# Supplementary note: substitutions in a minibinder against a proteasome assembly chaperone family protein

The binder covers a surface on the target made mostly of two helices and a loop. One helix offers a small patch that mixes greasy, aromatic and acidic side chains. A proline-rich loop lies beside it. The second helix is long and carries a stripe of hydrophobic residues flanked by charges of both signs. The target is a proteasome assembly chaperone family protein from Nitrososphaerota, and the sequence used may be one domain of it. The binder is a 90-residue helical minibinder.

Structures and outcomes alike are computed, not measured: each change in binding reflects how favorably a structure prediction model rates that variant's interface.

Target sequence: MRDLRQPQRNDLNYRLGGLRWMRASNKPEIARIILTDFGKSADLSDAHVIDATPSAGIAPSIAVSYLIERFKPAKIAEIRSQYFPHVSLVSGGIASCPKIELYMHEDERAKLILISRNFTVDDSESGYLIADMLHSFLAGRKALNYYLLTGARLTGERGVYIASANLDDLKLFLKSGAKLLRSLEEIPADKLSTYLMHLYSRRTGRAWLLVAEVVPYFPDPAAARDLLEVLSKALGFEVDLKKLEEEIEKQRALVNEFRRDYERMVQERIKGDRRPLYIG

Starting binder sequence: MFLNGLEQLKVFRLAMKLYLELKKAANNSDDDGDKERAKKAMRIIMKALVSGTLTEEVVEEIGEIIKKIKNKKKRHELVIMLIEAYQAMN

Predicted complex (target, then binder):
Amino acid sequence: MRDLRQPQRNDLNYRLGGLRWMRASNKPEIARIILTDFGKSADLSDAHVIDATPSAGIAPSIAVSYLIERFKPAKIAEIRSQYFPHVSLVSGGIASCPKIELYMHEDERAKLILISRNFTVDDSESGYLIADMLHSFLAGRKALNYYLLTGARLTGERGVYIASANLDDLKLFLKSGAKLLRSLEEIPADKLSTYLMHLYSRRTGRAWLLVAEVVPYFPDPAAARDLLEVLSKALGFEVDLKKLEEEIEKQRALVNEFRRDYERMVQERIKGDRRPLYIG
Amino acid sequence: MFLNGLEQLKVFRLAMKLYLELKKAANNSDDDGDKERAKKAMRIIMKALVSGTLTEEVVEEIGEIIKKIKNKKKRHELVIMLIEAYQAMN
């Protein structure tokens, strides 16, 4: 049954959702963490928390979705709020609220917690409240290592760029094929993930920032593969990347023709947009 | 309904394939009307992909244009590709 279909990717609703949340919050429950039965009893200690913030190339989302498909991890929790920014929740999603889901995978090699979502939280107050809730839950249960995955256009050279508060924390990732992030004016992540990384760095835990170089404007499964290669080596888990390599090849075959037309369309728009100099 | 990253990748790829097939129709059709229909559909797809808003309404709009393509073989191929993209969205 598809009656809960939402108009996807309408950024307007996500921003207005933040505004509605702030205006409605006169001490109501802003967001809730809801544990599954497994999540109530699961031992999260020493888990690596991997956060795939929505960002350029959708590379972190592809990477975490791939891990979820390969490992089929158990869901442990979700965060819900009727004040989350959402596309057409009022018009079509009566039973479909945006949510943030947490999954856990454990095998002989690693214990991973995957934070999954495909929308941003850029309102400062709600971003901090949700980040504080996540950090309190995860770090309170001794999941103290947090890895923020993001994508950005940095140098133009493929790779995963790593930053952390401490140089010693960088060595494992540099040995695993990451490159040192020389400088970054602004973390390419939303407020939620930025605050969550800060809470891990400054309050309890450790935080790493992984920035994959992405091709702008298009989904970038190669950047997602780059993230997974570095993560798997550094954290010691194994994942078969063959199906992701197939996705990369499929994408590559199409992008050159499509990108060329896109660039021409942008140039034609610029030429056709000859407005008077000043409209006072 | 939220699409995860792999689902989004698949939808984007299918839409790109449809765009490129419409480009062939725009360049190669014997009928000037079919060329213009293909160009119109191309613009709609490109706008949707750039903005990240490939919605069911956009798919329906493209479908109405494809139905009017006179070349039966090309129309059939485009309909199949549109259905694949629509199924990947759901």
């Amino acid at each position: 049954m598809r009656d809960l279909r939402q108009p996807q990717r309408n950024d307007l609703n996500y921003r207005l959702g933040g505004l509605r949340w702030m205006r409605a919050s006169n001490k109501p429950e802003i967001a809730r963490i809801i544990l599954t039965d497994f999540g109530k009893s699961a031992d999260l200690s020493d888990a690596h928390v991997i956060d795939a913030t929505p960002s350029a190339g959708i590379a972190p989302s592809i990477a975490v979705s791939y891990l979820i498909e390969r490992f089929k991890p158990a869901k442990i929790a979700e965060i819900r709020s009727q004040y989350f920014p959402h596309v057409s929740l009022v018009s079509g999603g009566i039973a479909s609220c945006p949510k943030i889901e947490l999954y856990m995978h454990e095998d002989e090699r690693a214990k991973l917690i995957l934070i999954s979502r495909n929308f941003t939280v850029d309102d400062s107050e709600s971003g901090y409240l949700i980040a504080d809730m996540l950090h309190s839950f995860l770090a309170g249960r001794k999941a103290l290592n947090y890895y923020l995955l993001t994508g950005a256009r940095l140098t133009g050279e493929r790779g995963v760029y790593i930053a952390s508060a401490n140089l010693d924390d960088l060595k494992l990732f540099l040995k695993s094929g990451a490159k040192l992030l020389r400088s970054l004016e602004e973390i390419p992540a939303d407020k939620l993930s930025t605050y969550l990384m800060h809470l891990y760095s400054r309050r309890t835990g450790r935080a790493w920032l992984l920035v994959a170089e992405v091709v702008p404007y298009f989904p970038d499964p190669a950047a997602a593969r780059d993230l997974l290669e570095v993560l798997s080596k550094a954290l010691g888990f194994e994942v078969d990347l063959k199906k992701l390599e197939e996705e990369i090849e499929k994408q590559r075959a199409l992008v050159n023709e499509f990108r060329r037309d896109y660039e021409r369309m942008v140039q034609e728009r610029i030429k056709g947009d000859r407005r008077p100099l000043y409209i006072g | 309904m939220f699409l995860n990253g792999l689902e989004q990748l698949k939808v984007f790829r299918l839409a790109m394939k449809l765009y490129l097939e419409l480009k062939k129709a725009a360049n190669n059709s014997d009928d000037d009307g079919d060329k213009e229909r293909a160009k119109k559909a191309m613009r709609i797809i490109m706008k949707a992909l750039v903005s990240g808003t490939l919605t069911e309404e956009v798919v329906e709009e493209i479908g109405e244009i494809i139905k009017k393509i006179k070349n039966k073989k090309k129309r059939h191929e485009l309909v199949i590709m549109l259905i694949e993209a629509y199924q990947a969205m759901n």

In the starting design, the binder's first helix does most of the work. Leu6 meets target Ser65 and Tyr66, and Leu9 and Phe12 cover the loop at Pro219. Arg13 pairs with target Glu247, while Met16 and Tyr19 lie along the long helix near Phe258. The second binder helix adds Met46, Leu49 and Val50 around Phe258, Tyr262 and Met265. Each trial applies its substitutions to the working design, which is replaced only when a variant is predicted to bind better.

## Trial 1: asparagine in place of Phe2, valine in place of Glu56

Phe2, in the binder's N-terminal loop, packs against target Pro98 and Asn118. Glu56, at the start of the third helix, makes only slight contact with target Arg5. With both replaced, predicted affinity is essentially unchanged, and the working design stays as it is. The modelled pose shifts: Asn2 now rests on Leu89, Val56 has no lasting contact, and Phe12 picks up Ile279. A likely reading is that this new contact offsets the loss of an aromatic side chain at the edge.

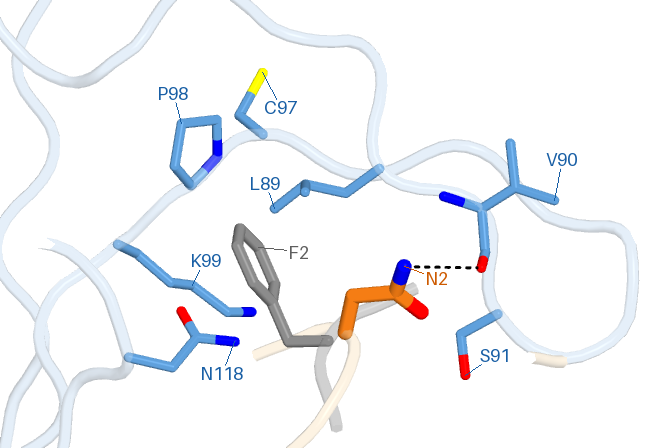
Close-up of asparagine in place of Phe2, with the old side chain in gray, the new one in orange and target residues including Leu89, Pro98 and Asn118 in blue. The close-ups each come from a single predicted structure, whose polar contacts are dashed; only those that persist from model to model count as bonds in the text.

## Trial 2: alanine in place of Phe2, phenylalanine in place of Arg13, tyrosine in place of Lys17, arginine in place of Met46

Phe2 again sits on Pro98 and Asn118. Arg13 forms a salt bridge with target Glu247 and packs on Lys250 and Leu254, although Lys250 carries the same charge. Lys17 lies on Leu254, and Met46 nestles among Phe258, Asp261, Tyr262 and Met265. The combined variant is predicted to bind far more weakly and is set aside. The model settles on no reliable pose, so no new contacts can be read. Losing the charge pairing at Arg13 and placing a charge in Met46's largely hydrophobic surroundings may both contribute, but the trial cannot separate them.

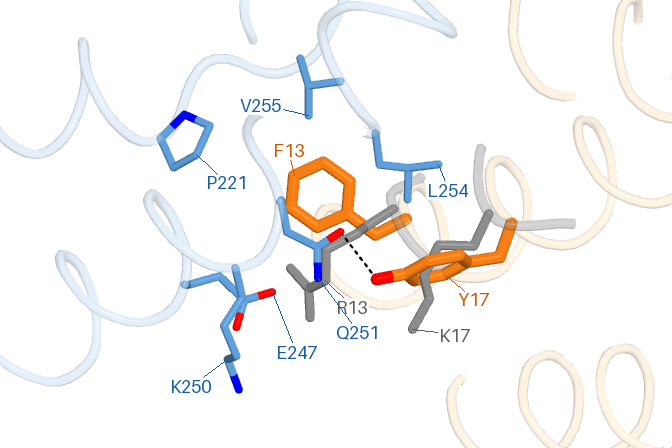
Close-up of phenylalanine in place of Arg13 and tyrosine in place of Lys17, near target Glu247, Lys250, Gln251 and Leu254.

## Trial 3: threonine in place of Asn4, aspartate in place of Glu56

Asn4, in the N-terminal loop, packs on target Ser65, and Glu56 grazes Arg5. This pair leaves predicted affinity about where it was, so the working design is kept. Thr4 makes only light contact with Ser65 and Asn118, and Asp56 reaches nothing consistently. In the shifted pose, the backbone of Leu6 gains a hydrogen bond to Ser65. Both substitutions are modest, one swapping small polar residues and the other keeping the negative charge, which probably explains the small effect.

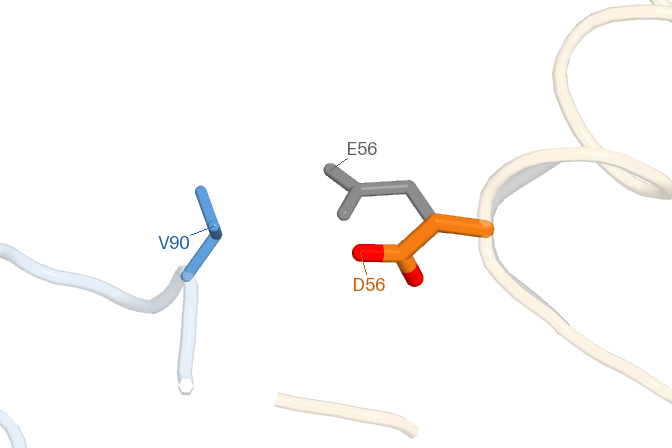
Close-up of aspartate in place of Glu56, with the old binder laid onto the new pose and target Val90 nearby.

## Trial 4: leucine in place of Phe12

Phe12, on the first helix, packs on Phe218 and Pro219 in the target's loop. Leucine alone at this position produces no real change in predicted affinity, and the working design does not move. Leu12 keeps Pro219 but gives up Phe218, while Val50 on the second helix gains Tyr217 as the pose adjusts. The loop seems to accept either side chain, presumably because both are hydrophobic.

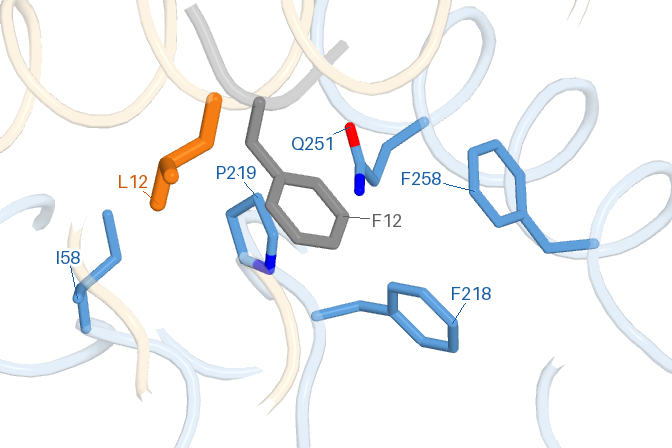
Close-up of leucine in place of Phe12, beside target Phe218 and Pro219.

## Trial 5: aspartate in place of Asn4, serine in place of Leu6, lysine in place of Leu9, isoleucine in place of Tyr86

Three of these residues face the target. Asn4 packs on Ser65, Leu6 on Ser65 and Tyr66, and Leu9 on Pro219, Pro221 and Glu247. Tyr86, on the last helix, has no lasting target contact. Together the four substitutions are expected to reduce affinity severely, and the variant is dropped. With no dependable pose, the new side chains cannot be placed. The likeliest weakness is the loss of two leucines from a hydrophobic part of the interface, though no single substitution is isolated.

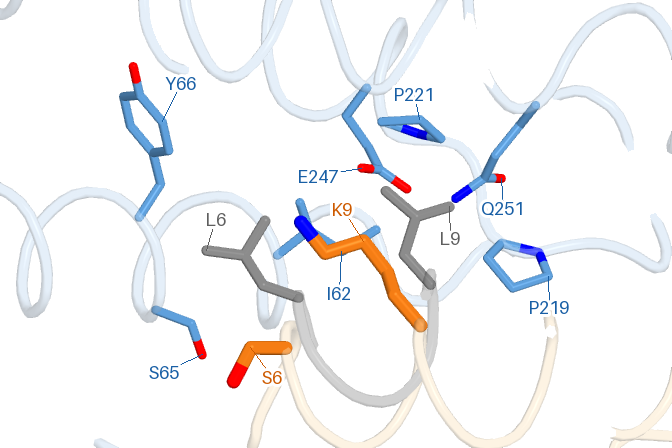
Close-up of serine in place of Leu6 and lysine in place of Leu9, around target Ser65, Tyr66, Pro219, Pro221 and Glu247.

## Trial 6: aspartate in place of Gln8, asparagine in place of Leu9, leucine in place of Phe12, phenylalanine in place of Met46

Gln8 packs on target Ile58, and Leu9 on Pro219, Pro221 and Glu247. Phe12 covers Phe218 and Pro219, while Met46 touches Phe258, Asp261, Tyr262 and Met265. Predicted affinity falls steeply, so the working design remains. Again the model gives no trustworthy arrangement to inspect. Leucine at position 12 is neutral by itself in trial 4, so suspicion rests more on the other three, perhaps including the polar replacement for Leu9.

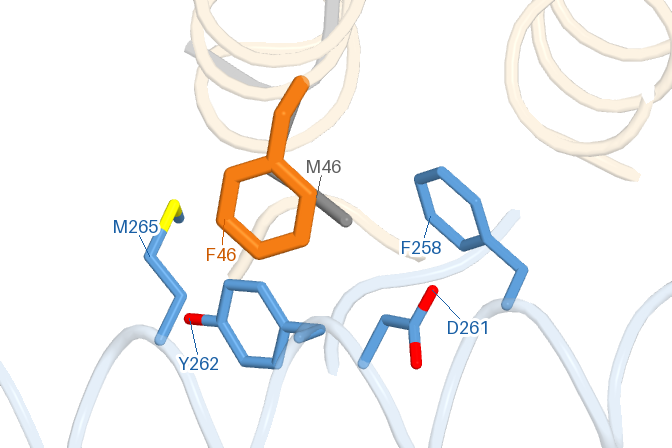
Close-up of phenylalanine in place of Met46, with the variant laid onto the earlier design's pose near target Phe258, Asp261, Tyr262 and Met265.

## Trial 7: isoleucine in place of Gly5

Gly5 opens the first helix. Having no side chain, it contributes only a backbone hydrogen bond to target Ser65. Isoleucine is predicted to bind more tightly, by a clear margin, and this variant becomes the working design. Ile5 packs on Ile62, Ser65, Tyr66 and Glu69, and its backbone now bonds to Glu69. Around it, Asn4 moves from Ser65 to Glu69, Leu6 reaches Lys243, and the backbone of Leu9 bonds to Gln251. Contacts from Phe2 and Leu3 to Asn118 disappear. As the only substitution, isoleucine can take the credit, probably by supplying hydrophobic surface where glycine has none.

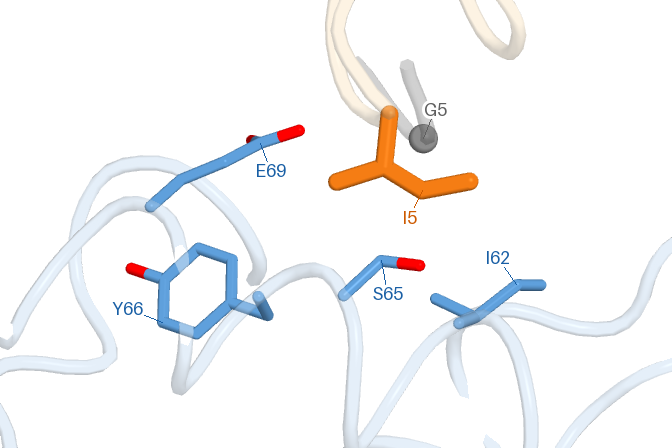
Close-up of isoleucine in place of Gly5, with the old binder laid onto the new pose and target Ile62, Ser65, Tyr66 and Glu69 shown.

## Trial 8: glutamine in place of Leu49

Leu49, on the second helix, packs on target Phe258. With glutamine there, predicted affinity holds steady, and the working design is retained. Gln49 still packs on Phe258, although Arg13 no longer packs on Glu247. The preserved contact fits the flat result and suggests that a longer polar side chain is tolerable here.

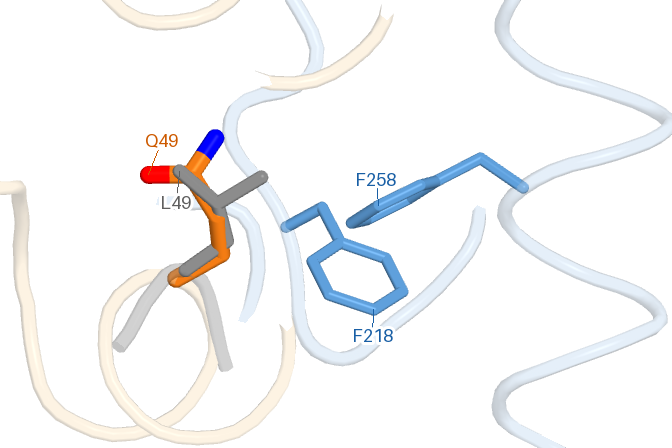
Close-up of glutamine in place of Leu49, beside target Phe218 and Phe258.

## Trial 9: serine in place of Met1, threonine in place of Asn4, leucine in place of Met16, glutamate in place of Lys17

Met1 brushes target Ile94, and Asn4 packs on Glu69. Met16 lies against Gln251, Val255 and Phe258, while Lys17 makes slight contact with Leu254. The four together are expected to enhance affinity, and the variant becomes the new working design. Ser1 and Thr4 keep their predecessors' contacts. Leu16 trades Gln251 for Leu254, Glu17 packs more fully on Leu254, and Val50 gains Phe258. Added contact with the hydrophobic stripe is a plausible cause, but the gain belongs to the group.

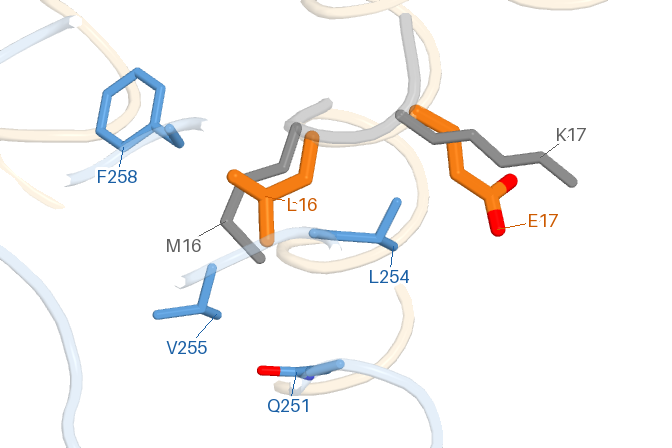
Close-up of leucine in place of Met16 and glutamate in place of Lys17, along target Gln251, Leu254, Val255 and Phe258.

## Trial 10: tyrosine in place of Ile5, methionine in place of Phe12, lysine in place of Met46, asparagine in place of Met89

Ile5 fills the patch formed by Ile62, Ser65, Tyr66 and Glu69. Phe12 packs on Phe218 and Pro219, and Met46 on Phe258, Tyr262 and Met265. Met89, near the C-terminus, has no lasting contact. The combination is predicted to bind much more weakly and is not carried forward. Its interface is too uncertain to describe. Lysine's charge suits Met46's hydrophobic neighbors poorly, which may be part of the problem.

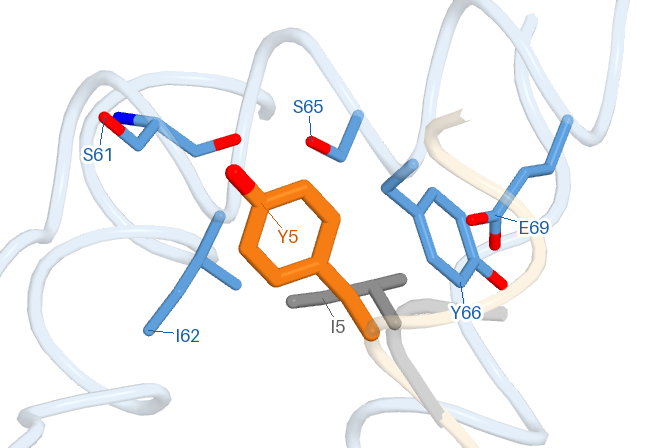
Close-up of tyrosine in place of Ile5, with the variant laid onto the earlier design's pose near target Ile62, Ser65, Tyr66 and Glu69.

## Trial 11: glutamate in place of Lys47

Lys47, on the second helix, has no lasting contact with the target. Reversing its charge makes no appreciable difference to predicted affinity, and the working design stands. Glu47 also stays clear of the target, though the pose shifts somewhat. Its distance from the interface probably accounts for the result.

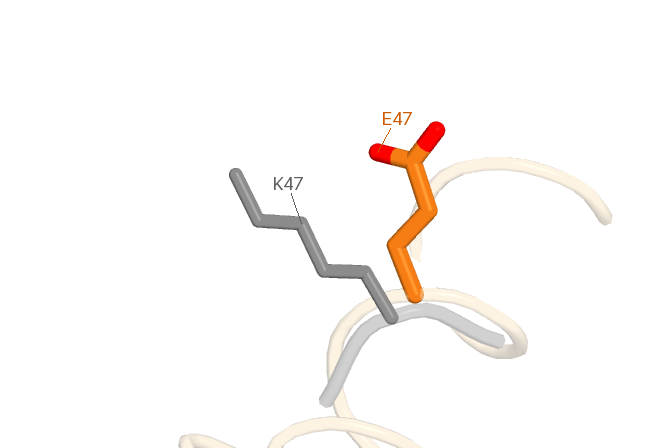
Close-up of glutamate in place of Lys47, where no target residue is close enough to be drawn.

## Trial 12: asparagine in place of Leu3, asparagine in place of Met89

Leu3, in the N-terminal loop, lightly touches target Glu69 and Ile94, while Met89 touches nothing consistently. Predicted affinity is level with that of the working design, which is kept. Asn3 retains a light contact with Glu69, and Asn89 now packs on Gly92 in a slightly moved pose. Since Leu3 contributes little contact to begin with, a polar replacement probably costs little.

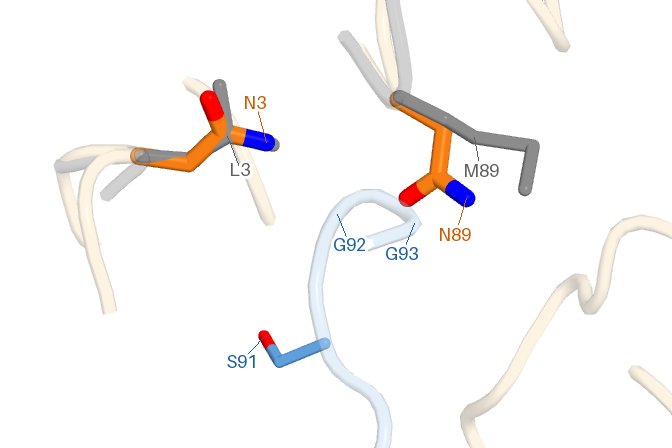
Close-up of asparagine in place of Leu3 and Met89, near target Ser91, Gly92 and Gly93.

## Trial 13: phenylalanine in place of Ile5, leucine in place of Phe12

Ile5 packs on Ile62, Ser65, Tyr66 and Glu69, with a backbone hydrogen bond to Glu69. Phe12 lies on Phe218 and Pro219. This pair sharply lowers predicted affinity, leaving the working design in place. No confident contacts emerge for either new residue. Because leucine at position 12 is neutral alone in the starting design, the larger aromatic ring at position 5 is the likelier culprit, though the backgrounds differ.

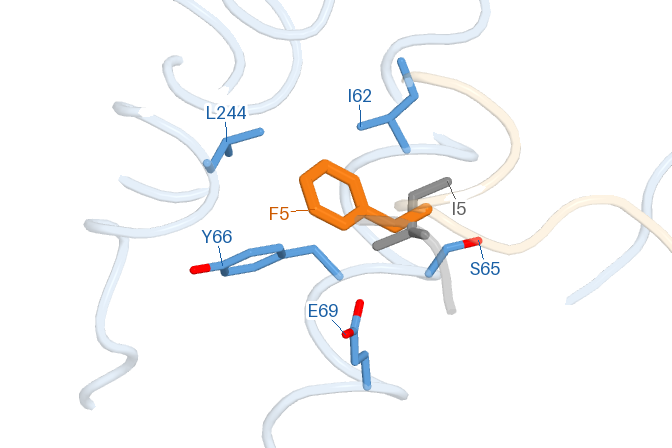
Close-up of phenylalanine in place of Ile5, near target Ile62, Ser65, Tyr66, Glu69 and Leu244.

## Trial 14: lysine in place of Arg13, methionine in place of Leu49

Arg13 packs on Glu247, Lys250, Gln251 and Leu254 and holds its salt bridge with Glu247. Leu49 packs on Phe258. The variant is predicted to bind far less tightly, and the working design continues unchanged. The model offers no reliable view of the new contacts. Lysine keeps the positive charge and methionine stays hydrophobic, so the size of the drop remains unexplained.

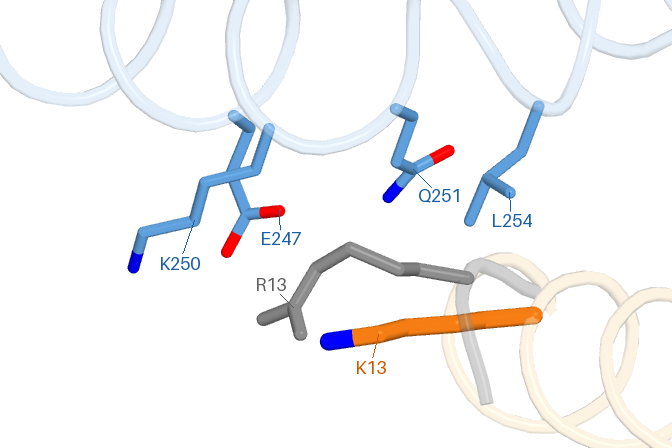
Close-up of lysine in place of Arg13, near target Glu247, Lys250, Gln251 and Leu254.

## Trial 15: isoleucine in place of Leu20, methionine in place of Arg43

Leu20, on the first helix, packs on target Leu254 and Glu257. Arg43, on the second, has no lasting contact. With both substitutions, predicted affinity rises clearly, and the variant becomes the working design. Ile20 keeps only Glu257, and Leu16 loses Val255, but Met43 gains Met265. That new hydrophobic contact is the most visible candidate for the benefit, although the two substitutions are not tested apart.

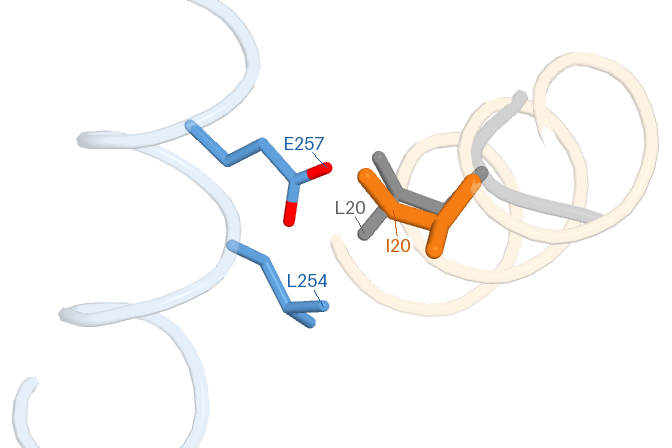
Close-up of isoleucine in place of Leu20, beside target Leu254 and Glu257.

## Trial 16: glutamate in place of Lys40, asparagine in place of Glu56

Neither Lys40, on the second helix, nor Glu56, on the third, has a lasting contact with the target. Predicted affinity barely responds, and the working design is unaltered. Glu40 and Asn56 remain away from the target too, which probably explains why these changes of charge matter so little.

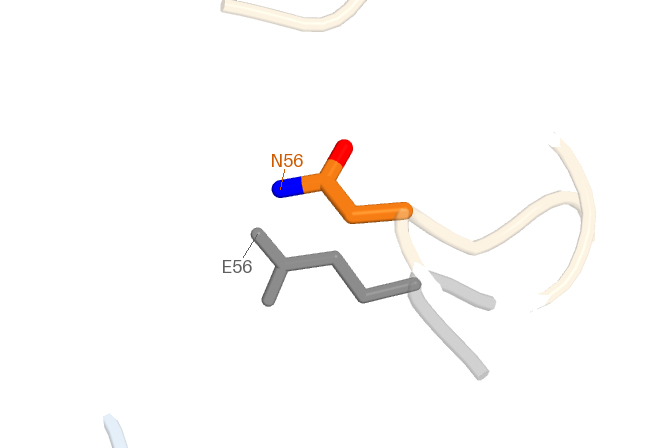
Close-up of asparagine in place of Glu56, where no target residue is close enough to be drawn.

## The final design

The best design overall is the one from trial 15. It combines Ile5 with Ser1, Thr4, Leu16, Glu17, Ile20 and Met43, and its predicted affinity is far higher than that of the starting design.

Final binder sequence: SFLTILEQLKVFRLALELYIELKKAANNSDDDGDKERAKKAMMIIMKALVSGTLTEEVVEEIGEIIKKIKNKKKRHELVIMLIEAYQAMN

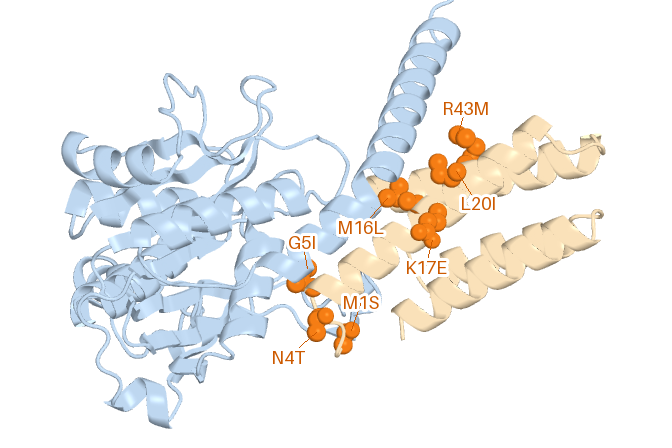
The whole final complex, with the target in pale blue, the binder in pale orange and the side chains that differ from the start as orange spheres.

## What this target wants from a binder

The predictions favor a first helix that presents a nearly continuous hydrophobic face. At position 5, isoleucine meets Ile62, Tyr66 and their neighbors, and its advantage over glycine is the clearest single lesson. Phenylalanine and tyrosine there appear only in combinations that fall sharply, so larger aromatic residues are best treated with caution. Leucines at positions 6 and 9 cover Tyr66, Lys243, Leu244 and Pro221. Their polar or charged replacements occur only in failing groups, which advises against them without proving the point. Position 12 needs a hydrophobic side chain for Pro219, and leucine can serve as well as phenylalanine, at least in the starting design.

Farther along, Arg13 pairs with Glu247, and both variants that replace it do badly in company with other changes. Keeping arginine is the prudent choice. Tyr19 and Lys23 meet the acidic Asp261, by a hydrogen bond and a salt bridge respectively, and neither is varied. Leucine at position 16 suits Leu254 and Phe258, within a group that improves as a whole.

On the second helix, methionines at positions 43 and 46 meet Met265, with position 46 also reaching Phe258 and Tyr262. Arginine, lysine and phenylalanine at position 46 all occur in failing combinations, so methionine is the safest choice there. Position 49 is more forgiving: glutamine is tolerated alone. Positions 40, 47 and 56, at or beyond the edge of the interface, are predicted to matter little, leaving them freer for other design needs.